Client: How does the starting minibinder sit on its target, a DUF1326 domain-containing protein from Micrococcaceae?

Target: MEYTLTGDFLEACDCTVICPCWVDDDPVEGHCTGFVLWEFTQDGQGTESRIDDLVVTGCKVVSVAIHSGNRRDSAAPATSMIYIDVSERTNQEATENQLIQALRGAFAEHPTKKGGGIGPLAELAEMSGTVVGAESARISFKLDKDDHADKNEGSWTATVTRTRTNPEEPEAKPTEDRLIHATGKPERFDVAEDAKRQPLELSNTALSYELQAQNPVTAQAGEKLIINVGALPGGNIHVKDRSGMRGTFRYHHPAS

Starting design: QVEYITQDDVDYILSLLNEAFSKFAKSDILNAKEVMKIVDFLLKGARNEDLRKIIIETKHHLIAVLISRGGKITKARVRRLFVRQLEFYLR

Structure prediction before any mutation:
Amino acid sequence: MEYTLTGDFLEACDCTVICPCWVDDDPVEGHCTGFVLWEFTQDGQGTESRIDDLVVTGCKVVSVAIHSGNRRDSAAPATSMIYIDVSERTNQEATENQLIQALRGAFAEHPTKKGGGIGPLAELAEMSGTVVGAESARISFKLDKDDHADKNEGSWTATVTRTRTNPEEPEAKPTEDRLIHATGKPERFDVAEDAKRQPLELSNTALSYELQAQNPVTAQAGEKLIINVGALPGGNIHVKDRSGMRGTFRYHHPAS
Amino acid sequence: QVEYITQDDVDYILSLLNEAFSKFAKSDILNAKEVMKIVDFLLKGARNEDLRKIIIETKHHLIAVLISRGGKITKARVRRLFVRQLEFYLR
Repeated sequence: MEYTLTGDFLEACDCTVICPCWVDDDPVEGHCTGFVLWEFTQDGQGTESRIDDLVVTGCKVVSVAIHSGNRRDSAAPATSMIYIDVSERTNQEATENQLIQALRGAFAEHPTKKGGGIGPLAELAEMSGTVVGAESARISFKLDKDDHADKNEGSWTATVTRTRTNPEEPEAKPTEDRLIHATGKPERFDVAEDAKRQPLELSNTALSYELQAQNPVTAQAGEKLIINVGALPGGNIHVKDRSGMRGTFRYHHPAS
Repeated sequence: QVEYITQDDVDYILSLLNEAFSKFAKSDILNAKEVMKIVDFLLKGARNEDLRKIIIETKHHLIAVLISRGGKITKARVRRLFVRQLEFYLR
């Protein structure tokens, strides 16, 4: 599998403010439940995100995972669920199913390093542990853009929603399950006595290396984190005042 | 941007760190004020721009831990974070 995947990511978890995994600590409670959201974009030179010959720019992927220790520790088991949203794709020549299958192959079925996988997706597969499934969903990430008026710079909302229909009542309106609802904002700190409050940026964190994130990443204060994923043991949480991270990524693997 | 440093650079910074602990740490557990004094001491002692950049990067990690641990961090954790950031750049 050849790929070039570029874009933005959001991570949020139920750890205390600033997830210990980013600074190489075990989770406070001996486990961590959270998600990573990827949004695929062009890079700074206009190169599309693609898997083999399929452009996936505009698509989003969410991995929901539970870890029983530090994410970098191979003895800490992980279980994950994948959600795929191709609705905002720029590629109008491919079908939705073609894009869903490509993203499923890359994020849910990609071999680990032990299974002969190489490159950034093999690192991610190693961290994801056992993937219990992959489903289509609607994935939304929104930033508040009015940062100079109310000092609410970079506040965000992330949701993952699944639509269900009742086969016994085909004329009934579909219901929506909100699988994830998270909100947060950048962590800020004063830098020296005369500095204005600035976002907390980190470079070369332990988890940055494992996620193959570009430097720097920006720490997030997770205000709300709701996860309702029954397929995952411990995949139902409702917490506030937790942690997160935002940054960019570029996963590249040439044809060999 | 920092390209590469030498083991002599690593040894130098860790020596400064031990000196800063001696001057500013009252116990094995440090508060934010003590951490900032230690960082400022290392920045004044940095002998090149690459080391200054690494110290600033490590400062941000230290702030992250202080935020997550109620304004406290151990000497051992401070040292570990410096070692880790220096090792990313070691030849």

Consultant: Mainly through helix 3. Binder I63, A64, V65 and I67 cover a hydrophobic patch made of target V17, I18, V23, F189, L200 and L202. Binder H60 and H61 hydrogen-bond to the target backbone at E201 and S203. Helix 4 lies along target S203 to A206, and binder R69 and R77 form salt bridges with target D25. All structures and outcomes here are computed predictions, not laboratory measurements. Each variant is compared with the reference, the best design so far.

Client: What do binder edits I13M, F41Y, H61N and E87L do together?

Consultant: They are expected to reduce affinity. Only H61 has steady target contacts beforehand, with L202, S203 and T205. The variant cannot be placed reliably, so no single edit can be blamed.

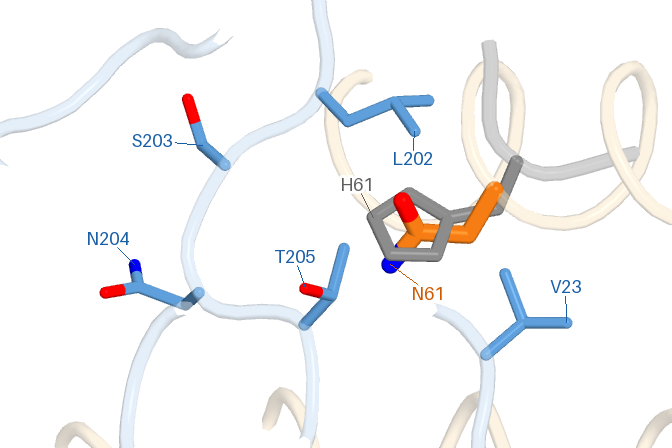
H61N beside target L202, S203 and T205, with the old side chain gray, the new one orange and target residues blue. The close-ups each come from a single predicted structure, whose polar contacts are dashed; a bond that most other predictions lack is treated as absent in the text.

Client: And K59R, I63L, I67F and Q85M?

Consultant: Computed binding goes down sharply. In the reference, K59 grazes target V191, I63 rests on target F189 and L200, I67 covers target V17 and I18, and Q85 bonds to the target's S203 backbone. Reshaping the hydrophobic face or losing that bond could be costly, but the variant's placement is too uncertain to tell.

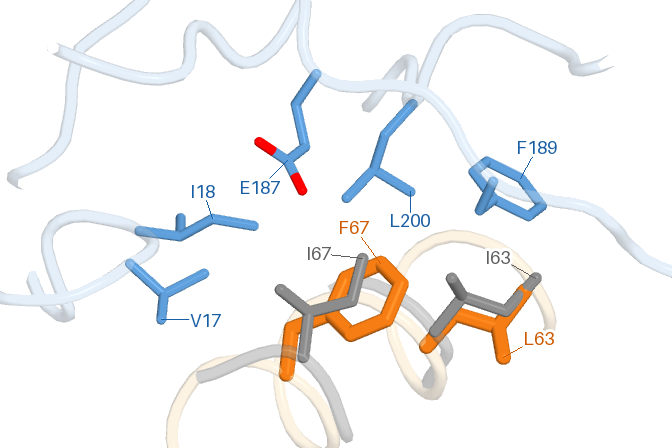
I67F and I63L with target V17, I18, F189 and L200.

Client: What about E57Q, H60N, H61E and R84Y?

Consultant: Predicted binding is about the same, so the reference stays. Q57 settles against target S203, and N60 keeps the histidine's contacts. Y84 removes a positive charge near target R72 and bonds to the target backbone at N204 and A206. However, E61 loses the bond to target S203, so gains and losses may cancel.

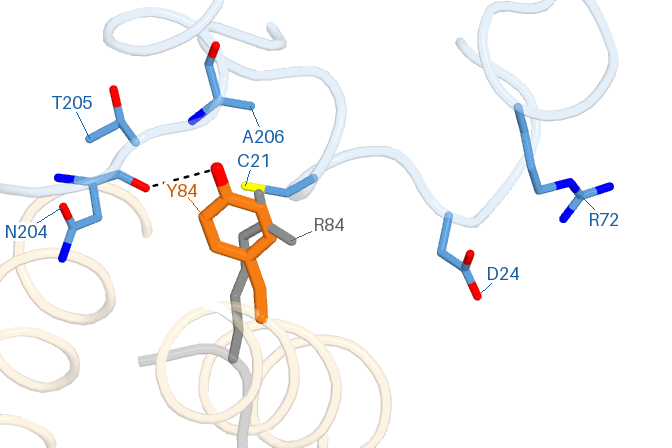
R84Y with target R72, N204 and A206.

Client: How does R84Y fare alone?

Consultant: It is a poorer predicted binder. R84 lies against target A206, and removing its charge near target R72 apparently isn't enough to help. With no dependable structure for the variant, the cause stays open.

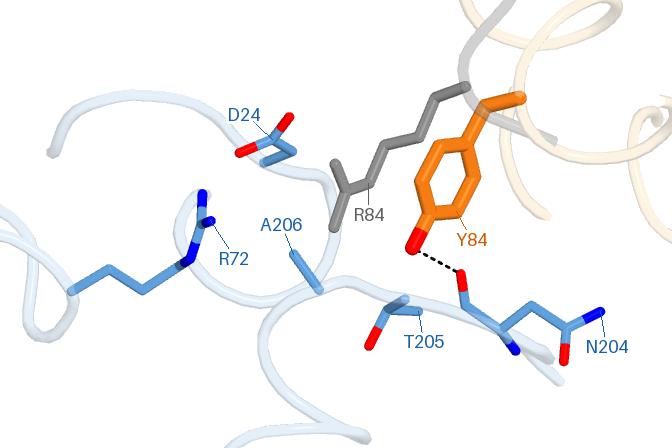
R84Y near target D24, R72 and A206.

Client: And H60N alone?

Consultant: The calculation favors it, and it becomes the reference. Like histidine, asparagine touches target L200 and bonds to the target's E201 backbone. Elsewhere, binder M36 reaches target V191 and binder I67 reaches target E187 and F189, while binder A64 leaves target L202. The smaller side chain may let the helix settle differently without giving up its hydrogen bond.

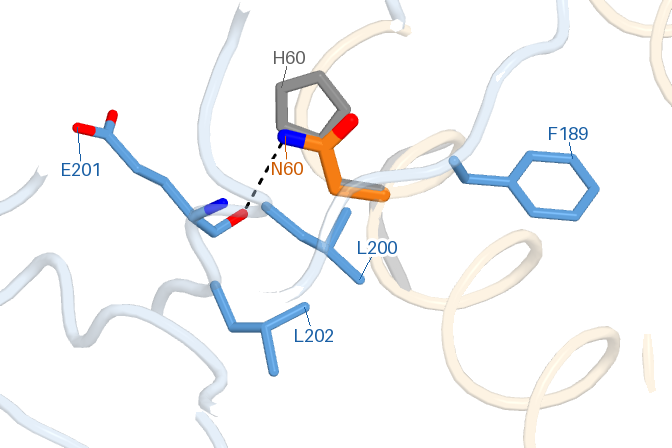
H60N with target L200 and E201.

Client: What does Y89I do?

Consultant: Predicted binding is weaker. Tyrosine hydrogen-bonds to target N204, whereas isoleucine, shorter and nonpolar, only brushes it. The missing bond is the likely cost.

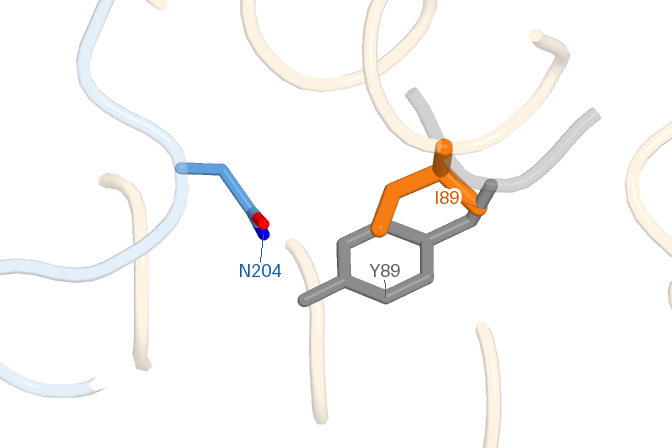
Y89I beside target N204.

Client: What about I63Y?

Consultant: Computed binding holds level, and the edit is not kept. The ring stays on target F189 but exchanges target L200 for V191, which looks like an even trade of hydrophobic contact.

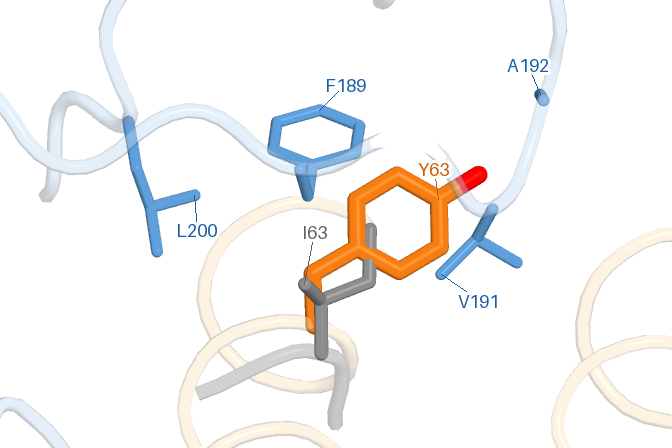
I63Y with target F189, V191 and L200.

Client: And K59R?

Consultant: This edit is expected to enhance affinity, and it joins H60N in the reference. Lysine has no lasting target contact here, and arginine only skims target F189 and V191, while binder I67 loses target F189. These contacts don't explain the gain.

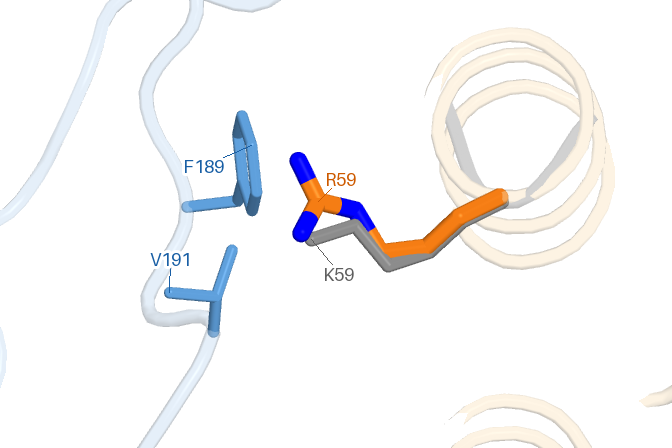
K59R near target F189 and V191.

Client: What happens with R77Q?

Consultant: Predicted affinity hardly moves, so R77 stays. Arginine forms salt bridges with target D24 and D26, while neutral glutamine just grazes target D25. Those bridges may be worth little overall, as is common when water competes for the charges.

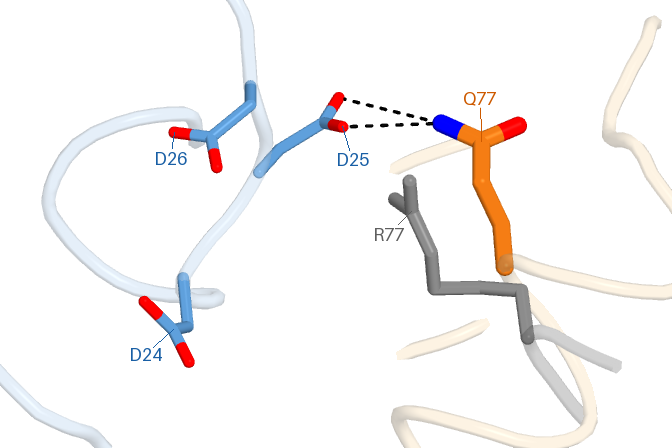
R77Q with target D24, D25 and D26.

Client: And M36L?

Consultant: The calculation has no preference, so M36 remains. Neither side chain touches the target consistently in this comparison. Binder R84 gains contact with target D24, to no evident benefit.

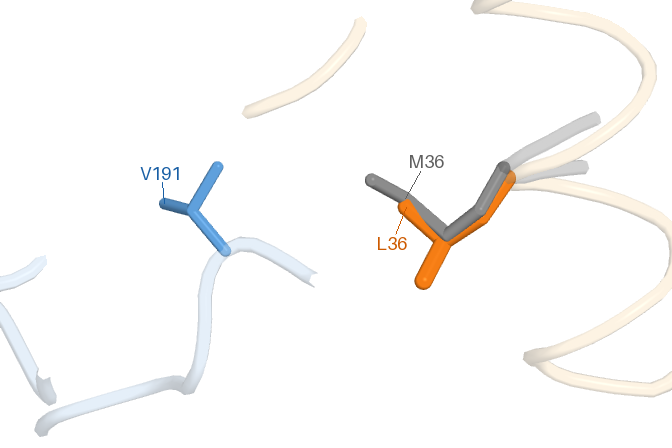
M36L near target V191.

Client: How about A32K with H61N?

Consultant: Computed binding is essentially unchanged, and neither edit is kept. The longer lysine just reaches target D190. N61 gives up histidine's backbone bond to target S203 and its close fit against target L202 and T205, leaving only light contact. Why that costs so little is unclear.

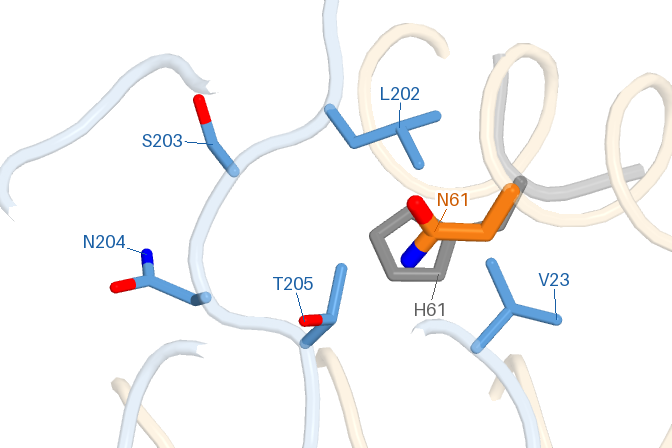
H61N with target V23, L202, S203 and T205.

Client: And I63Y with A64M?

Consultant: The pair is disfavored by the calculation. A64 fits against target I18, V23 and L202; methionine loses V23 and extends to target L200 and A219. Y63 is left with only target F189. Since I63Y alone is neutral on an earlier reference, the bulk at 64 may be the trouble, at least beside tyrosine.

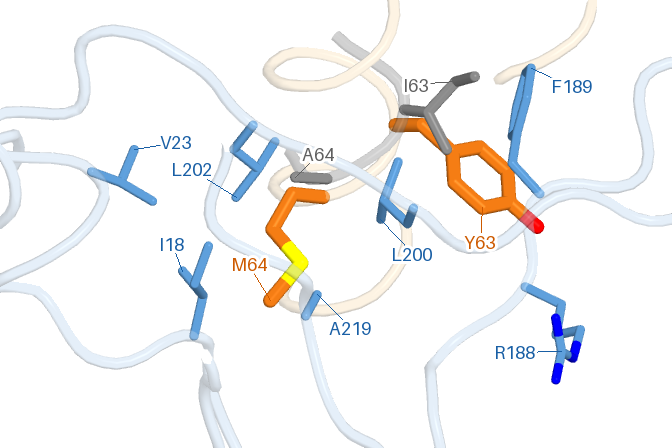
A64M and I63Y with target I18, F189, L200, L202 and A219.

Client: What do A32K, E57Q, H61N and I63Y do together?

Consultant: Predicted binding is stronger, and all four enter the reference. K32 bonds to the target's D190 backbone. Q57 rests against target S203, which glutamate only grazes, and N61 retains the backbone bond there, though not histidine's packing. Y63 spreads over target F189, D190, V191 and L200. Binder R59 also gains contact with target A192 and a salt bridge to target D194. A32K with H61N is neutral, as is I63Y earlier, so the edits may cooperate, but none can take the credit alone.

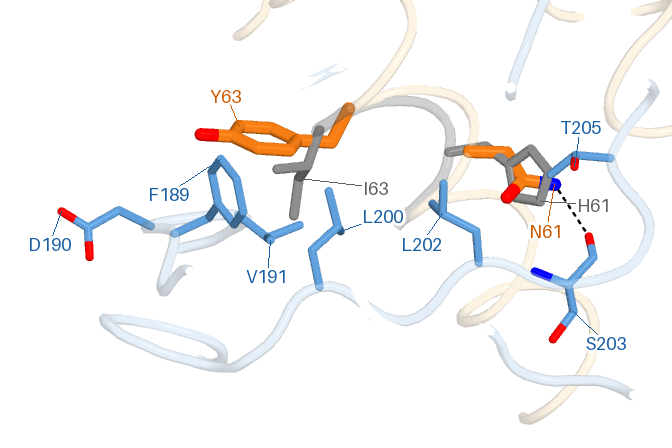
H61N and I63Y with target F189, D190, V191, L200 and S203.

Client: What does R84Y do on this reference?

Consultant: It leaves predicted binding about where it is, and is not kept. Here R84 forms a salt bridge with target D25. Tyrosine trades that for contact with target N204, and binder R77 loses its bridge to target D26. The same edit is disfavored on the starting design, so its effect seems to depend on its surroundings.

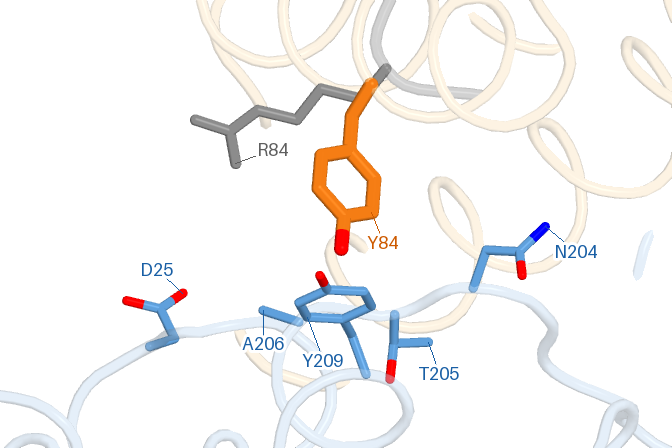
R84Y with target D25, N204 and A206.

Client: And R77K with F88Y?

Consultant: Computed binding goes up, and both edits are carried forward. Lysine keeps the salt bridges to target D24 and D26, and tyrosine lies against target N204 as phenylalanine does. Binder Y89 loses its hydrogen bond to that residue. The contacts offer no clear reason for the gain, and neither edit is isolated.

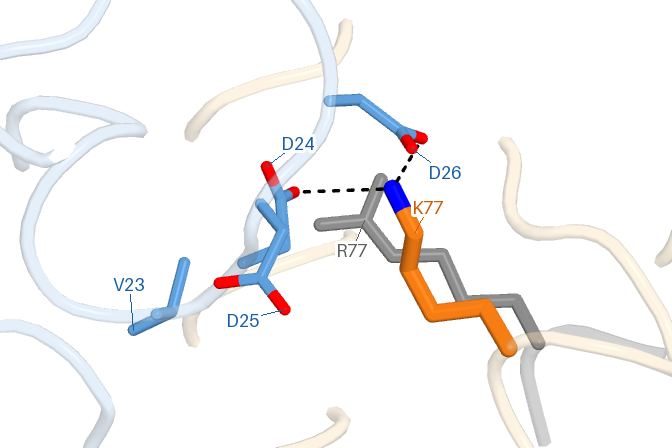
R77K with target D24, D25 and D26.

Client: Which design is best overall?

Consultant: That last variant, a far better predicted binder than the start, with a confidently modelled interface. It carries A32K, E57Q, K59R, H60N, H61N, I63Y, R77K and F88Y.

Final design: QVEYITQDDVDYILSLLNEAFSKFAKSDILNKKEVMKIVDFLLKGARNEDLRKIIIQTRNNLYAVLISRGGKITKAKVRRLFVRQLEYYLR

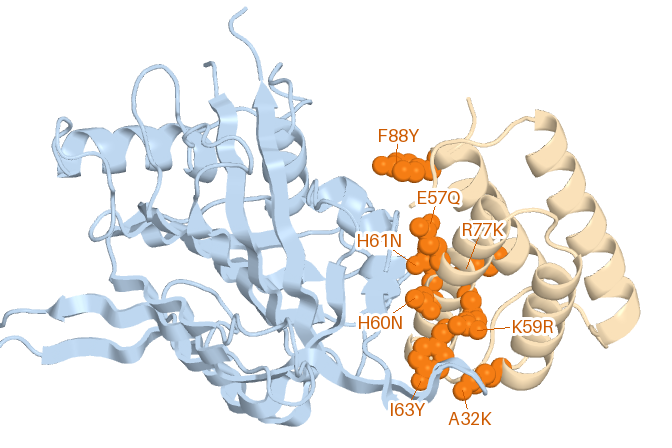
The final complex, with the target pale blue, the binder pale orange and side chains that differ from the start as orange spheres.

Client: So what does this target want from a binder?

Consultant: The predictions favor a hydrophobic face on helix 3: a small alanine at 64, V65 against target V23, and I67 over target V17, I18 and F189. Beside it, they favor polar side chains that bond to the target's backbone, with N60 at target E201, and N61 and Q85 at target S203. N60 and R59 each help as single edits, whereas K32, Q57, N61 and the aromatic Y63 are favored only as a group.

Positive side chains suit the target's acidic loops in the model: R59 meets target D194, while R69 and K77 meet the target's D24 to D26 stretch, although glutamine is tolerated at 77. Tyrosine at 88, against target N204, is favored together with K77.

The predictions argue against isoleucine at 89, methionine at 64 alongside Y63, and the combination containing L63, F67 and M85. Tyrosine at 84 is neutral at best.